One glutamate gives this site its character. It lies on a helical stretch of the target, with nonpolar neighbours on either side, so a binder has to satisfy an acid and cover greasy surface in the same small area. The target is protein MIX23 from Eumalacostraca, and the binder is a nanobody. All structures here are computed, and the effect of each sequence change is inferred from how a structure prediction model scores the interface; nothing is measured.

Target sequence: MSTEDKPQISCDDIGLLLKEMRAIDDKIIYQLNLATPTASFRKEEDPTENCKELFSHLEKTYKDRSTLITNCLDEFRSNVRGLAEKFSTNKDDYILHRKLRSEQSKVRELQSELTIEEIIRQRSLKAFEEKCKLFFKPSVK
Starting nanobody sequence: QVQLVESGGALVQPGGSLRLSCAASGFTLRGAFTRWYRQAPGKEREWVAGMEGYFGSTSYEDSVKGRFTISRDDARNTVYLQMNSLKPEDTAVYYCNVISSLSYWGQGTQVTVSS

Predicted structure:
């Protein structure tokens, strides 16, 4: 076996992947909201550096997830365009119409996931700010 | 180039233990979402455990809770799956998966639990 024989995660599985990742997000947000010592931070020789590391991690995490989602959106939108073109010349093809509706539904569902991701990102940034406001004020948007 | 290489799979008796390793190159595991999956012959690949990269928060499939532990050694850029109290039902190829802007998979390592 080689590492190159394994398939990428299919975009048909993106919904299940996001559900799994978001279950762990809830634990992260909970940790950020605790008023306890930072067991997850390194021992505190420099809280400003710890807050910079945390911010960098949050930025990368949500950027990478956004990229995963937009890559799959691009794939689904391409599928919709292809099916719509075929359907425009075969309007009596019931199977083609069902395929088009199914792909359009995937686009709508995945678009809503971006809205959810922004809500989660803002919650994480708010928790970050409350934890780190005395040490580090990053440029966020 | 990102690569994940699993190792540690073996034949063990029921009740035994194994530690699987997944060594990463081409990126840093700290900060990445890491998972273990397994696939038995004729079955779909199933999720086993996951770990968030910064806080190390973990989650486990119900059938392995209390028996399996995911962990990470940042200095070696390696994630582990410690498997205790192994059962014949745990027989499968185990895969490491890492999520960043793309999803990356290792080649898998065979675990066989048999007397």
């Amino acid at each position: 076996m080689s590492t190159e024989d394994k398939p990428q995660i299919s975009c048909d599985d993106i919904g299940l992947l996001l559900k799994e990742m978001r279950a762990i997000d809830d634990k992260i947000i909970y940790q950020l909201n605790l008023a306890t010592p930072t067991a997850s931070f390194r021992k505190e020789e420099d809280p400003t550096e710890n807050c910079k590391e945390l911010f960098s991690h949050l930025e990368k995490t949500y950027k990478d997830r956004s990229t995963l989602i937009t890559n799959c959106l691009d794939e689904f939108r391409s599928n919709v365009r292809g099916l719509a073109e075929k359907f425009s010349t075969n309007k009596d093809d019931y199977i083609l119409h069902r395929k088009l509706r199914s792909e359009q539904s995937k686009v709508r569902e995945l678009q809503s996931e971006l809205t959810i991701e922004e809500i989660i990102r803002q919650r994480s940034l708010k928790a970050f700010e409350e934890k780190c406001k005395l040490f580090f004020k990053p440029s966020v948007k | 180039q990102v690569q994940l290489v699993e190792s540690g799979g073996a034949l063990v008796q029921p009740g035994g233990s194994l530690r699987l390793s997944c060594a990463a190159s081409g990126f840093t595991l700290r900060g990445a979402f890491t998972r273990w999956y397994r696939q038995a012959p004729g079955k779909e690949r199933e999720w086993v455990a996951g770990m968030e990269g910064y806080f190390g928060s973990t989650s486990y499939e119900d059938s392995v809770k209390g028996r399996f532990t995911i962990s990470r050694d940042d200095a070696r850029n390696t994630v582990y799956l410690q498997m205790n109290s192994l059962k014949p039902e745990d027989t499968a190829v185990y895969y490491c998966n890492v999520i960043s802007s793309l999803s990356y998979w290792g080649q898998g390592t065979q675990v066989t639990v048999s007397s």

Numbering runs sequentially along each chain, so nanobody positions may differ from standard antibody schemes.

The glutamate is the target's E20. In the starting model, the binder's R35 (CDR1) forms a salt bridge with it, W47 (framework) hydrogen-bonds to it, and F33 (CDR1) covers it along with the target's M21 and I24. CDR2 lies over I24, I28, L54 and H57 of the target, while CDR3 reaches L17, D64, T67 and L68. In each trial below, the parent sequence is the best design so far. Try to guess each answer before reading it.

## Trial 1: G50D

What happens when the binder's G50, in CDR2, becomes aspartate? The glycine has no steady contact with the target.

Prediction: binding is reduced, and the parent sequence stays as it was. The model finds no dependable placement for D50, so contacts cannot explain the result. One possible factor is that aspartate brings bulk and negative charge where glycine has neither.

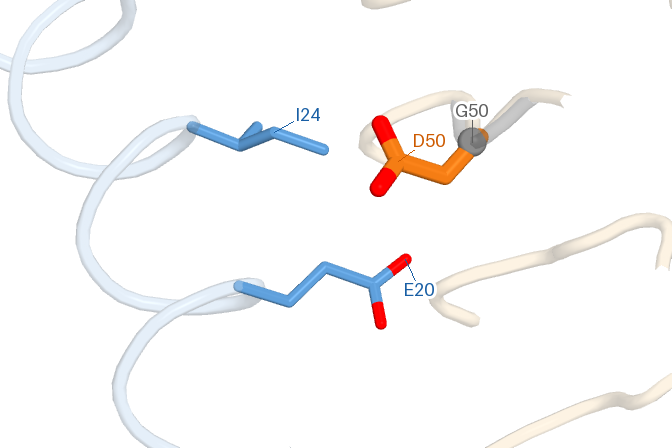
Close-up of G50D laid onto the parent pose, near the target's E20 and I24, with the old side chain in gray, the new one in orange and the target's residues in blue. In every panel, a dashed line is a polar contact in that particular model; the text counts only contacts that most of the models share.

## Trial 2: S59G

S59 is also in CDR2 and also lacks a steady target contact. What does trimming it to glycine do?

Prediction: the mutant comes out behind, so S59 is kept. G59 has no reliable modelled position, and the contacts offer no explanation. Glycine does loosen a backbone, which may matter here.

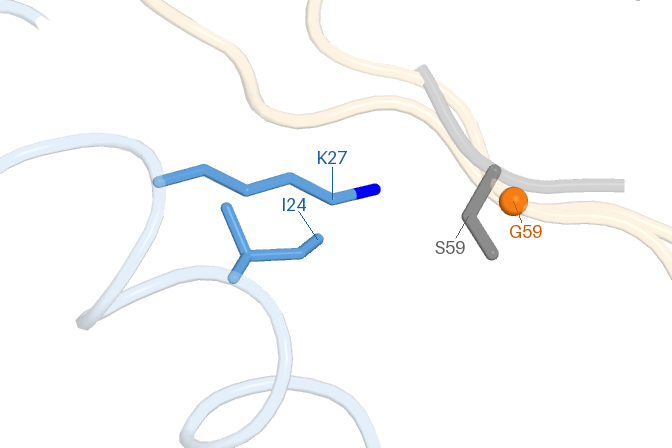
Close-up of S59G, with the target's I24 and K27.

## Trial 3: S57I

The binder's S57, in CDR2, only grazes the target's I24 and K27. How does isoleucine fare in its place?

Prediction: the change is expected to enhance affinity, and I57 is carried forward. The new side chain rests against K27, I28 and Q31 of the target. A likely reason is size, since isoleucine covers surface that serine is too small to reach.

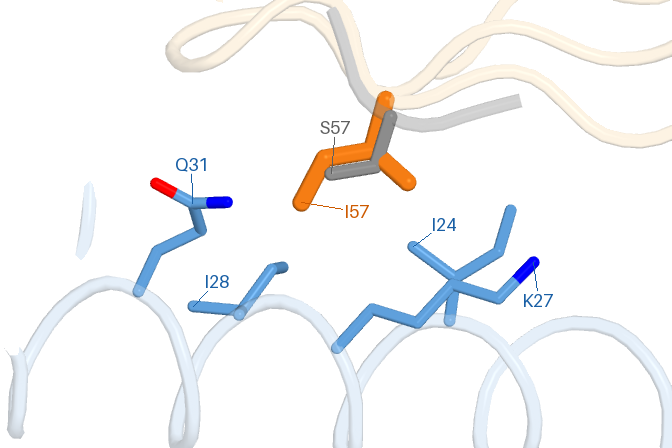
Close-up of S57I, with the target's I24, K27, I28 and Q31.

## Trial 4: T34N

T34, in CDR1, has no steady contact with the target. Does asparagine alter anything?

Prediction: binding is unchanged, and T34 stays in the parent sequence. N34 makes no steady contact either. The pose shifts a little and the binder's I57 now also meets the target's I24, but with no visible gain. A residue that touches nothing before or after the change probably has little direct influence.

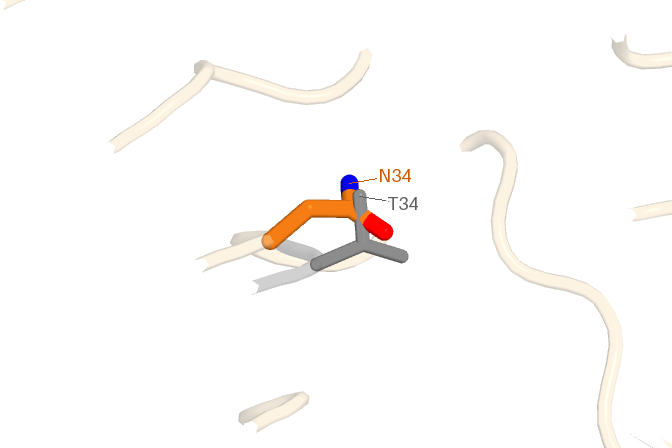
Close-up of T34N, where no target residue is close enough to be drawn.

## Trial 5: E52R/S100T

Two changes arrive together. E52, in CDR2, lies against the target's I24 and I28 and hydrogen-bonds to H57. S100, in CDR3, lightly touches K60, D64 and L68. What does the pair do?

Prediction: the mutant is expected to be a much weaker binder, and neither change is kept. The model cannot place R52 or T100 with confidence. Reversing the charge at position 52 is a plausible cause, but this trial cannot separate the two changes.

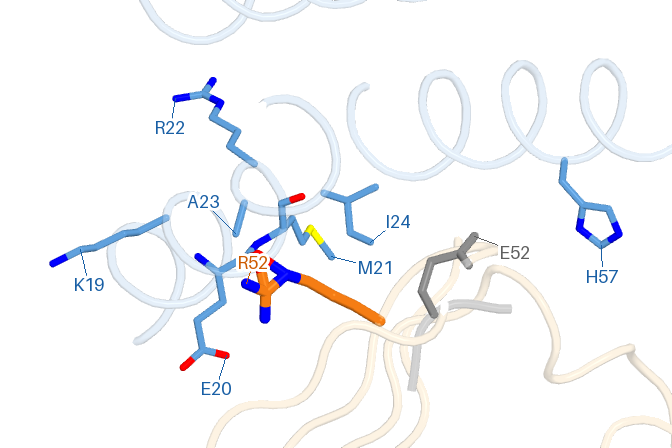
Close-up of E52R, with the target's E20, I24 and H57 among the residues drawn.

## Trial 6: I57L

I57 sits against the target's K27, I28 and Q31. Can leucine do the same job?

Prediction: affinity is expected to stay level, and I57 remains. L57 meets the same three target residues, and the binder's R35 additionally rests on L17. The likely reason is simple: leucine and isoleucine are nearly equal in size and equally nonpolar.

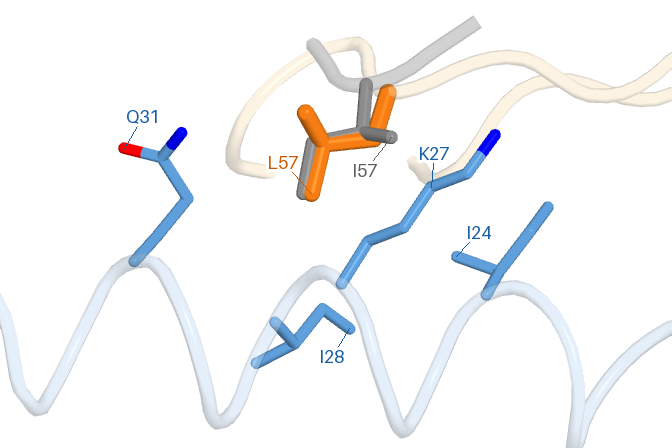
Close-up of I57L, with the target's I24, K27, I28 and Q31.

## Trial 7: R30K

R30, in CDR1, forms a salt bridge with the target's E53. What if lysine carries the positive charge instead?

Prediction: no real difference in binding, so R30 stays. K30 makes only slight contact with E53. The computed salt bridge therefore seems to contribute little, perhaps because the positive charge is still nearby.

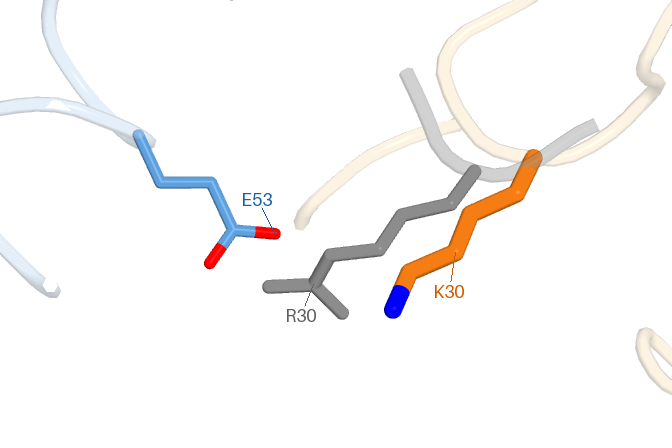
Close-up of R30K, with the target's E53.

## Trial 8: S100K

S100, in CDR3, lightly touches the target's K60, D64 and L68. How does a long, positively charged lysine behave there?

Prediction: the change is predicted to impair binding, and S100 is retained. K100 still only skims K60 and D64. As the pose shifts, the binder's R45 gains a salt bridge with D13, but R30 loses its own with E53 and S101 leaves D64. Repulsion between K100 and the target's K60 may be part of the cost.

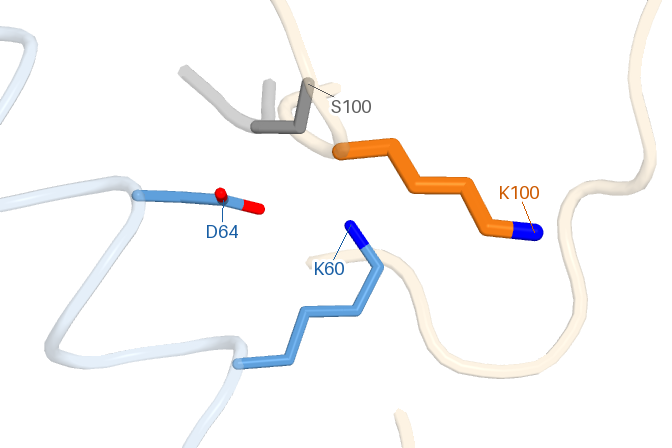
Close-up of S100K, with the target's K60 and D64.

## Trial 9: G31D/S100T

Another pair: G31, in CDR1, slightly touches the target's H57, and S100 skims K60, D64 and L68. What follows when they become aspartate and threonine?

Prediction: the mutant comes out ahead, and both D31 and T100 join the parent sequence. D31 lightly touches H57 and K60, while T100 keeps only a slight contact with D64. The negative charge of D31 near the positive K60 may help, but the credit cannot be divided between the two changes.

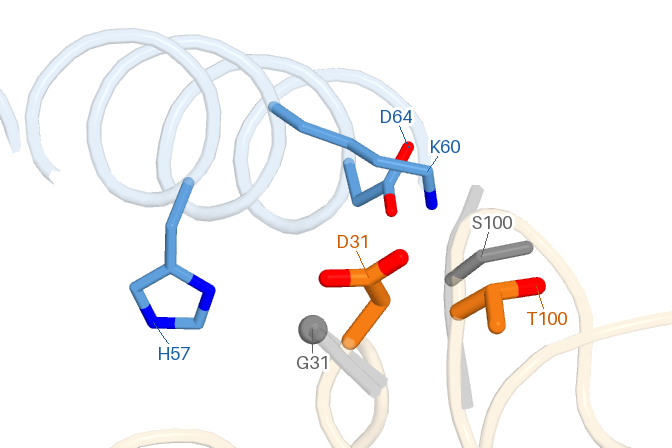
Close-up of G31D/S100T, with the target's H57, K60 and D64.

## Trial 10: E52V/Y54I

Two CDR2 residues change at once. E52 lies on the target's I24 and I28 and hydrogen-bonds to H57; Y54 rests on L54 and H57. Can two nonpolar side chains replace them?

Prediction: binding is strongly reduced, and the parent sequence keeps E52 and Y54. Neither new residue settles into a trustworthy position. Valine cannot offer the charge or side-chain hydrogen bonding of glutamate, which may matter, but the pair alone does not show which change is to blame.

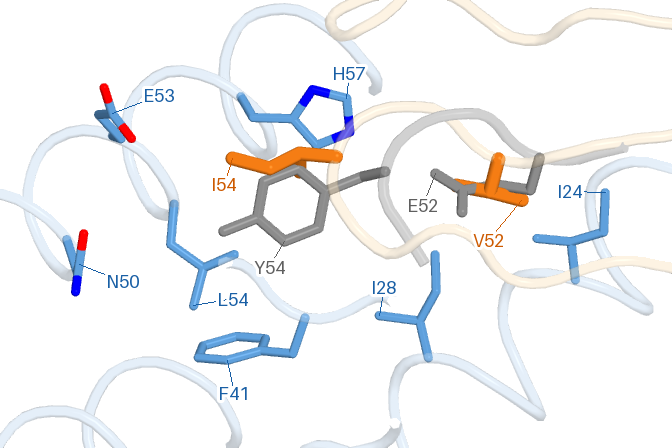
Close-up of E52V/Y54I, with the target's I24, I28, L54 and H57 among the residues drawn.

## Trial 11: I57S

I57 rests on the target's K27 and I28. What does serine do at this position in the current parent sequence?

Prediction: the mutant is expected to be a weaker binder, so I57 stays. S57 only brushes I24 and K27. Elsewhere, the binder's F55 loses L32 and S103 loses I9. The small serine probably leaves too much of the target uncovered, in line with the S57I result.

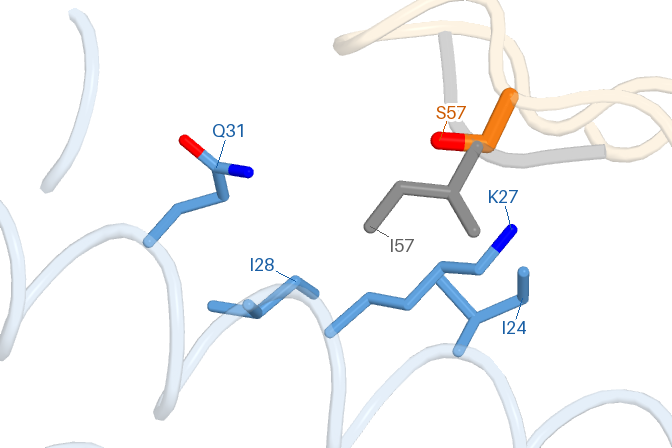
Close-up of I57S, with the target's I24, K27, I28 and Q31.

## Trial 12: R35K

R35, in CDR1, pairs its charge with the target's E20 and also lies on L17. Is lysine an adequate substitute?

Prediction: the change is expected to reduce affinity, and R35 is kept. K35 holds the salt bridge with E20 but no longer covers L17. Charge alone does not seem to be enough here; the larger arginine probably helps by covering its neighbour too.

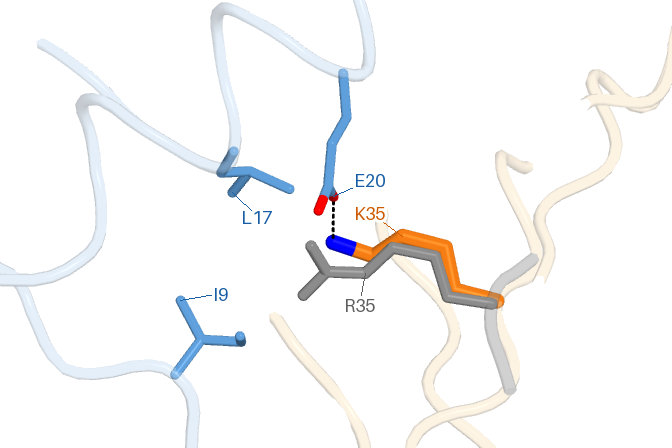
Close-up of R35K, with the target's I9, L17 and E20.

## Trial 13: Y54I

Y54, in CDR2, sits on the target's L54 and H57. What does isoleucine do when it is the only change?

Prediction: binding is improved, and I54 enters the parent sequence. The pose shifts, I54 rests on H57, L58 and T61, and the binder's R30 now meets H57 as well. A compact nonpolar side chain probably suits L58. Since this change helps alone, E52V becomes the likelier source of the earlier pair's loss.

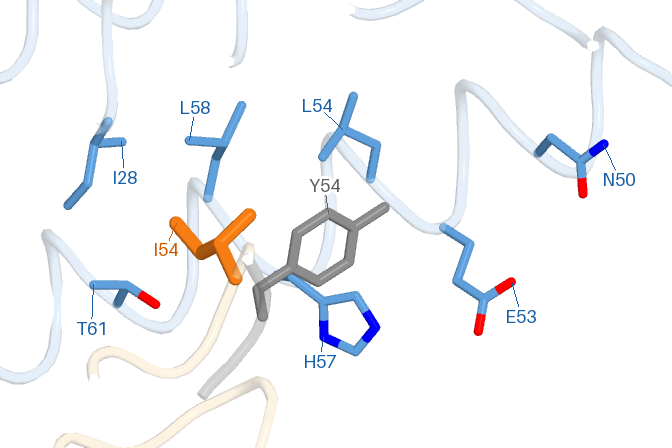
Close-up of Y54I, with the target's L54, H57, L58 and T61 among the residues drawn.

## Trial 14: I54F

I54 now touches the target's H57, L58 and T61. Would phenylalanine, also nonpolar but larger and aromatic, serve as well?

Prediction: the mutant falls behind, and I54 stays. F54 turns to E53, L54 and H57. The binder's E52 gains a hydrogen bond to H57, while R30 loses its contact with H57 and D31 its hydrogen bond there. The bulkier ring probably fits less well, as it gives up L58 and T61.

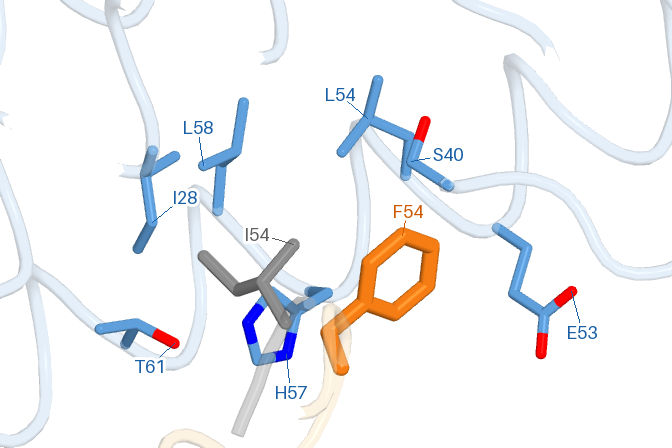
Close-up of I54F, with the target's E53, L54, H57, L58 and T61 among the residues drawn.

## Trial 15: F33H/I57Y

F33, in CDR1, covers the target's L17, E20, M21 and I24, while I57 rests on K27, I28 and Q31. What happens when histidine and tyrosine replace them together?

Prediction: the pair is predicted to improve binding, and both changes are carried forward. H33 keeps L17, E20 and M21 and adds a hydrogen bond to E20. Y57 keeps K27 and Q31 and hydrogen-bonds to Q31. In the shifted pose, R35 also forms a salt bridge with D13, and I54 and F55 reach I24; E52 leaves I28 and F55 leaves L32. Adding polar groups beside polar target residues may explain the gain, though the share of each change is unknown.

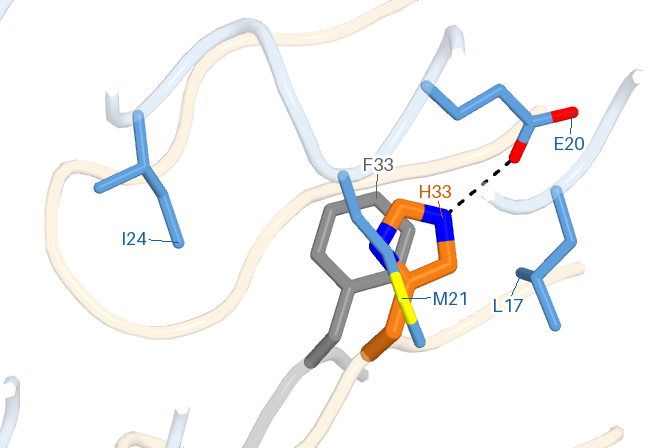
Close-up of F33H, with the target's L17, E20, M21 and I24.

## The best design

The overall best is this last mutant, which carries G31D, F33H, Y54I, S57Y and S100T relative to the start. It is predicted to bind far better than the starting nanobody, and its modelled interface is confident.

Final nanobody sequence: QVQLVESGGALVQPGGSLRLSCAASGFTLRDAHTRWYRQAPGKEREWVAGMEGIFGYTSYEDSVKGRFTISRDDARNTVYLQMNSLKPEDTAVYYCNVITSLSYWGQGTQVTVSS

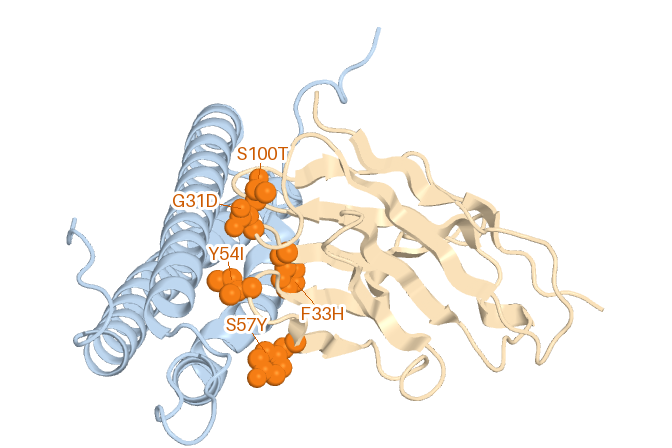
The whole final complex, with the target in pale blue, the binder in pale orange and the side chains that differ from the start as orange spheres.

## What this target wants from a binder

The predictions favor a positive charge facing the target's E20 and D13. Arginine at position 35 suits this best, because lysine keeps the charge but loses cover over L17. Position 33 works beside it, where histidine can both cover L17 and M21 and hydrogen-bond to E20, although its benefit is seen only together with I57Y.

At position 57, the predictions favor a side chain large enough to cover K27 and its neighbours. Isoleucine and leucine perform alike, serine falls short, and tyrosine does well in its pair. At position 54, compact isoleucine is favored over either aromatic residue tried, since it reaches L58 and T61. Glutamate at 52 is best left alone: both pairs that replace it fare much worse, though neither proves the point by itself.

Near K60, a negative charge at position 31 looks promising and a lysine at 100 looks unwise; threonine at 100 has been tried only in pairs. In CDR3, I99 covers L17, M21 and L68, while S101 and S103 meet D64, T67, Q8 and I9. These three are untested, so keeping them is simply the cautious choice. Finally, G50 and S59 show that a residue without steady contacts can still matter, for reasons the contacts do not reveal.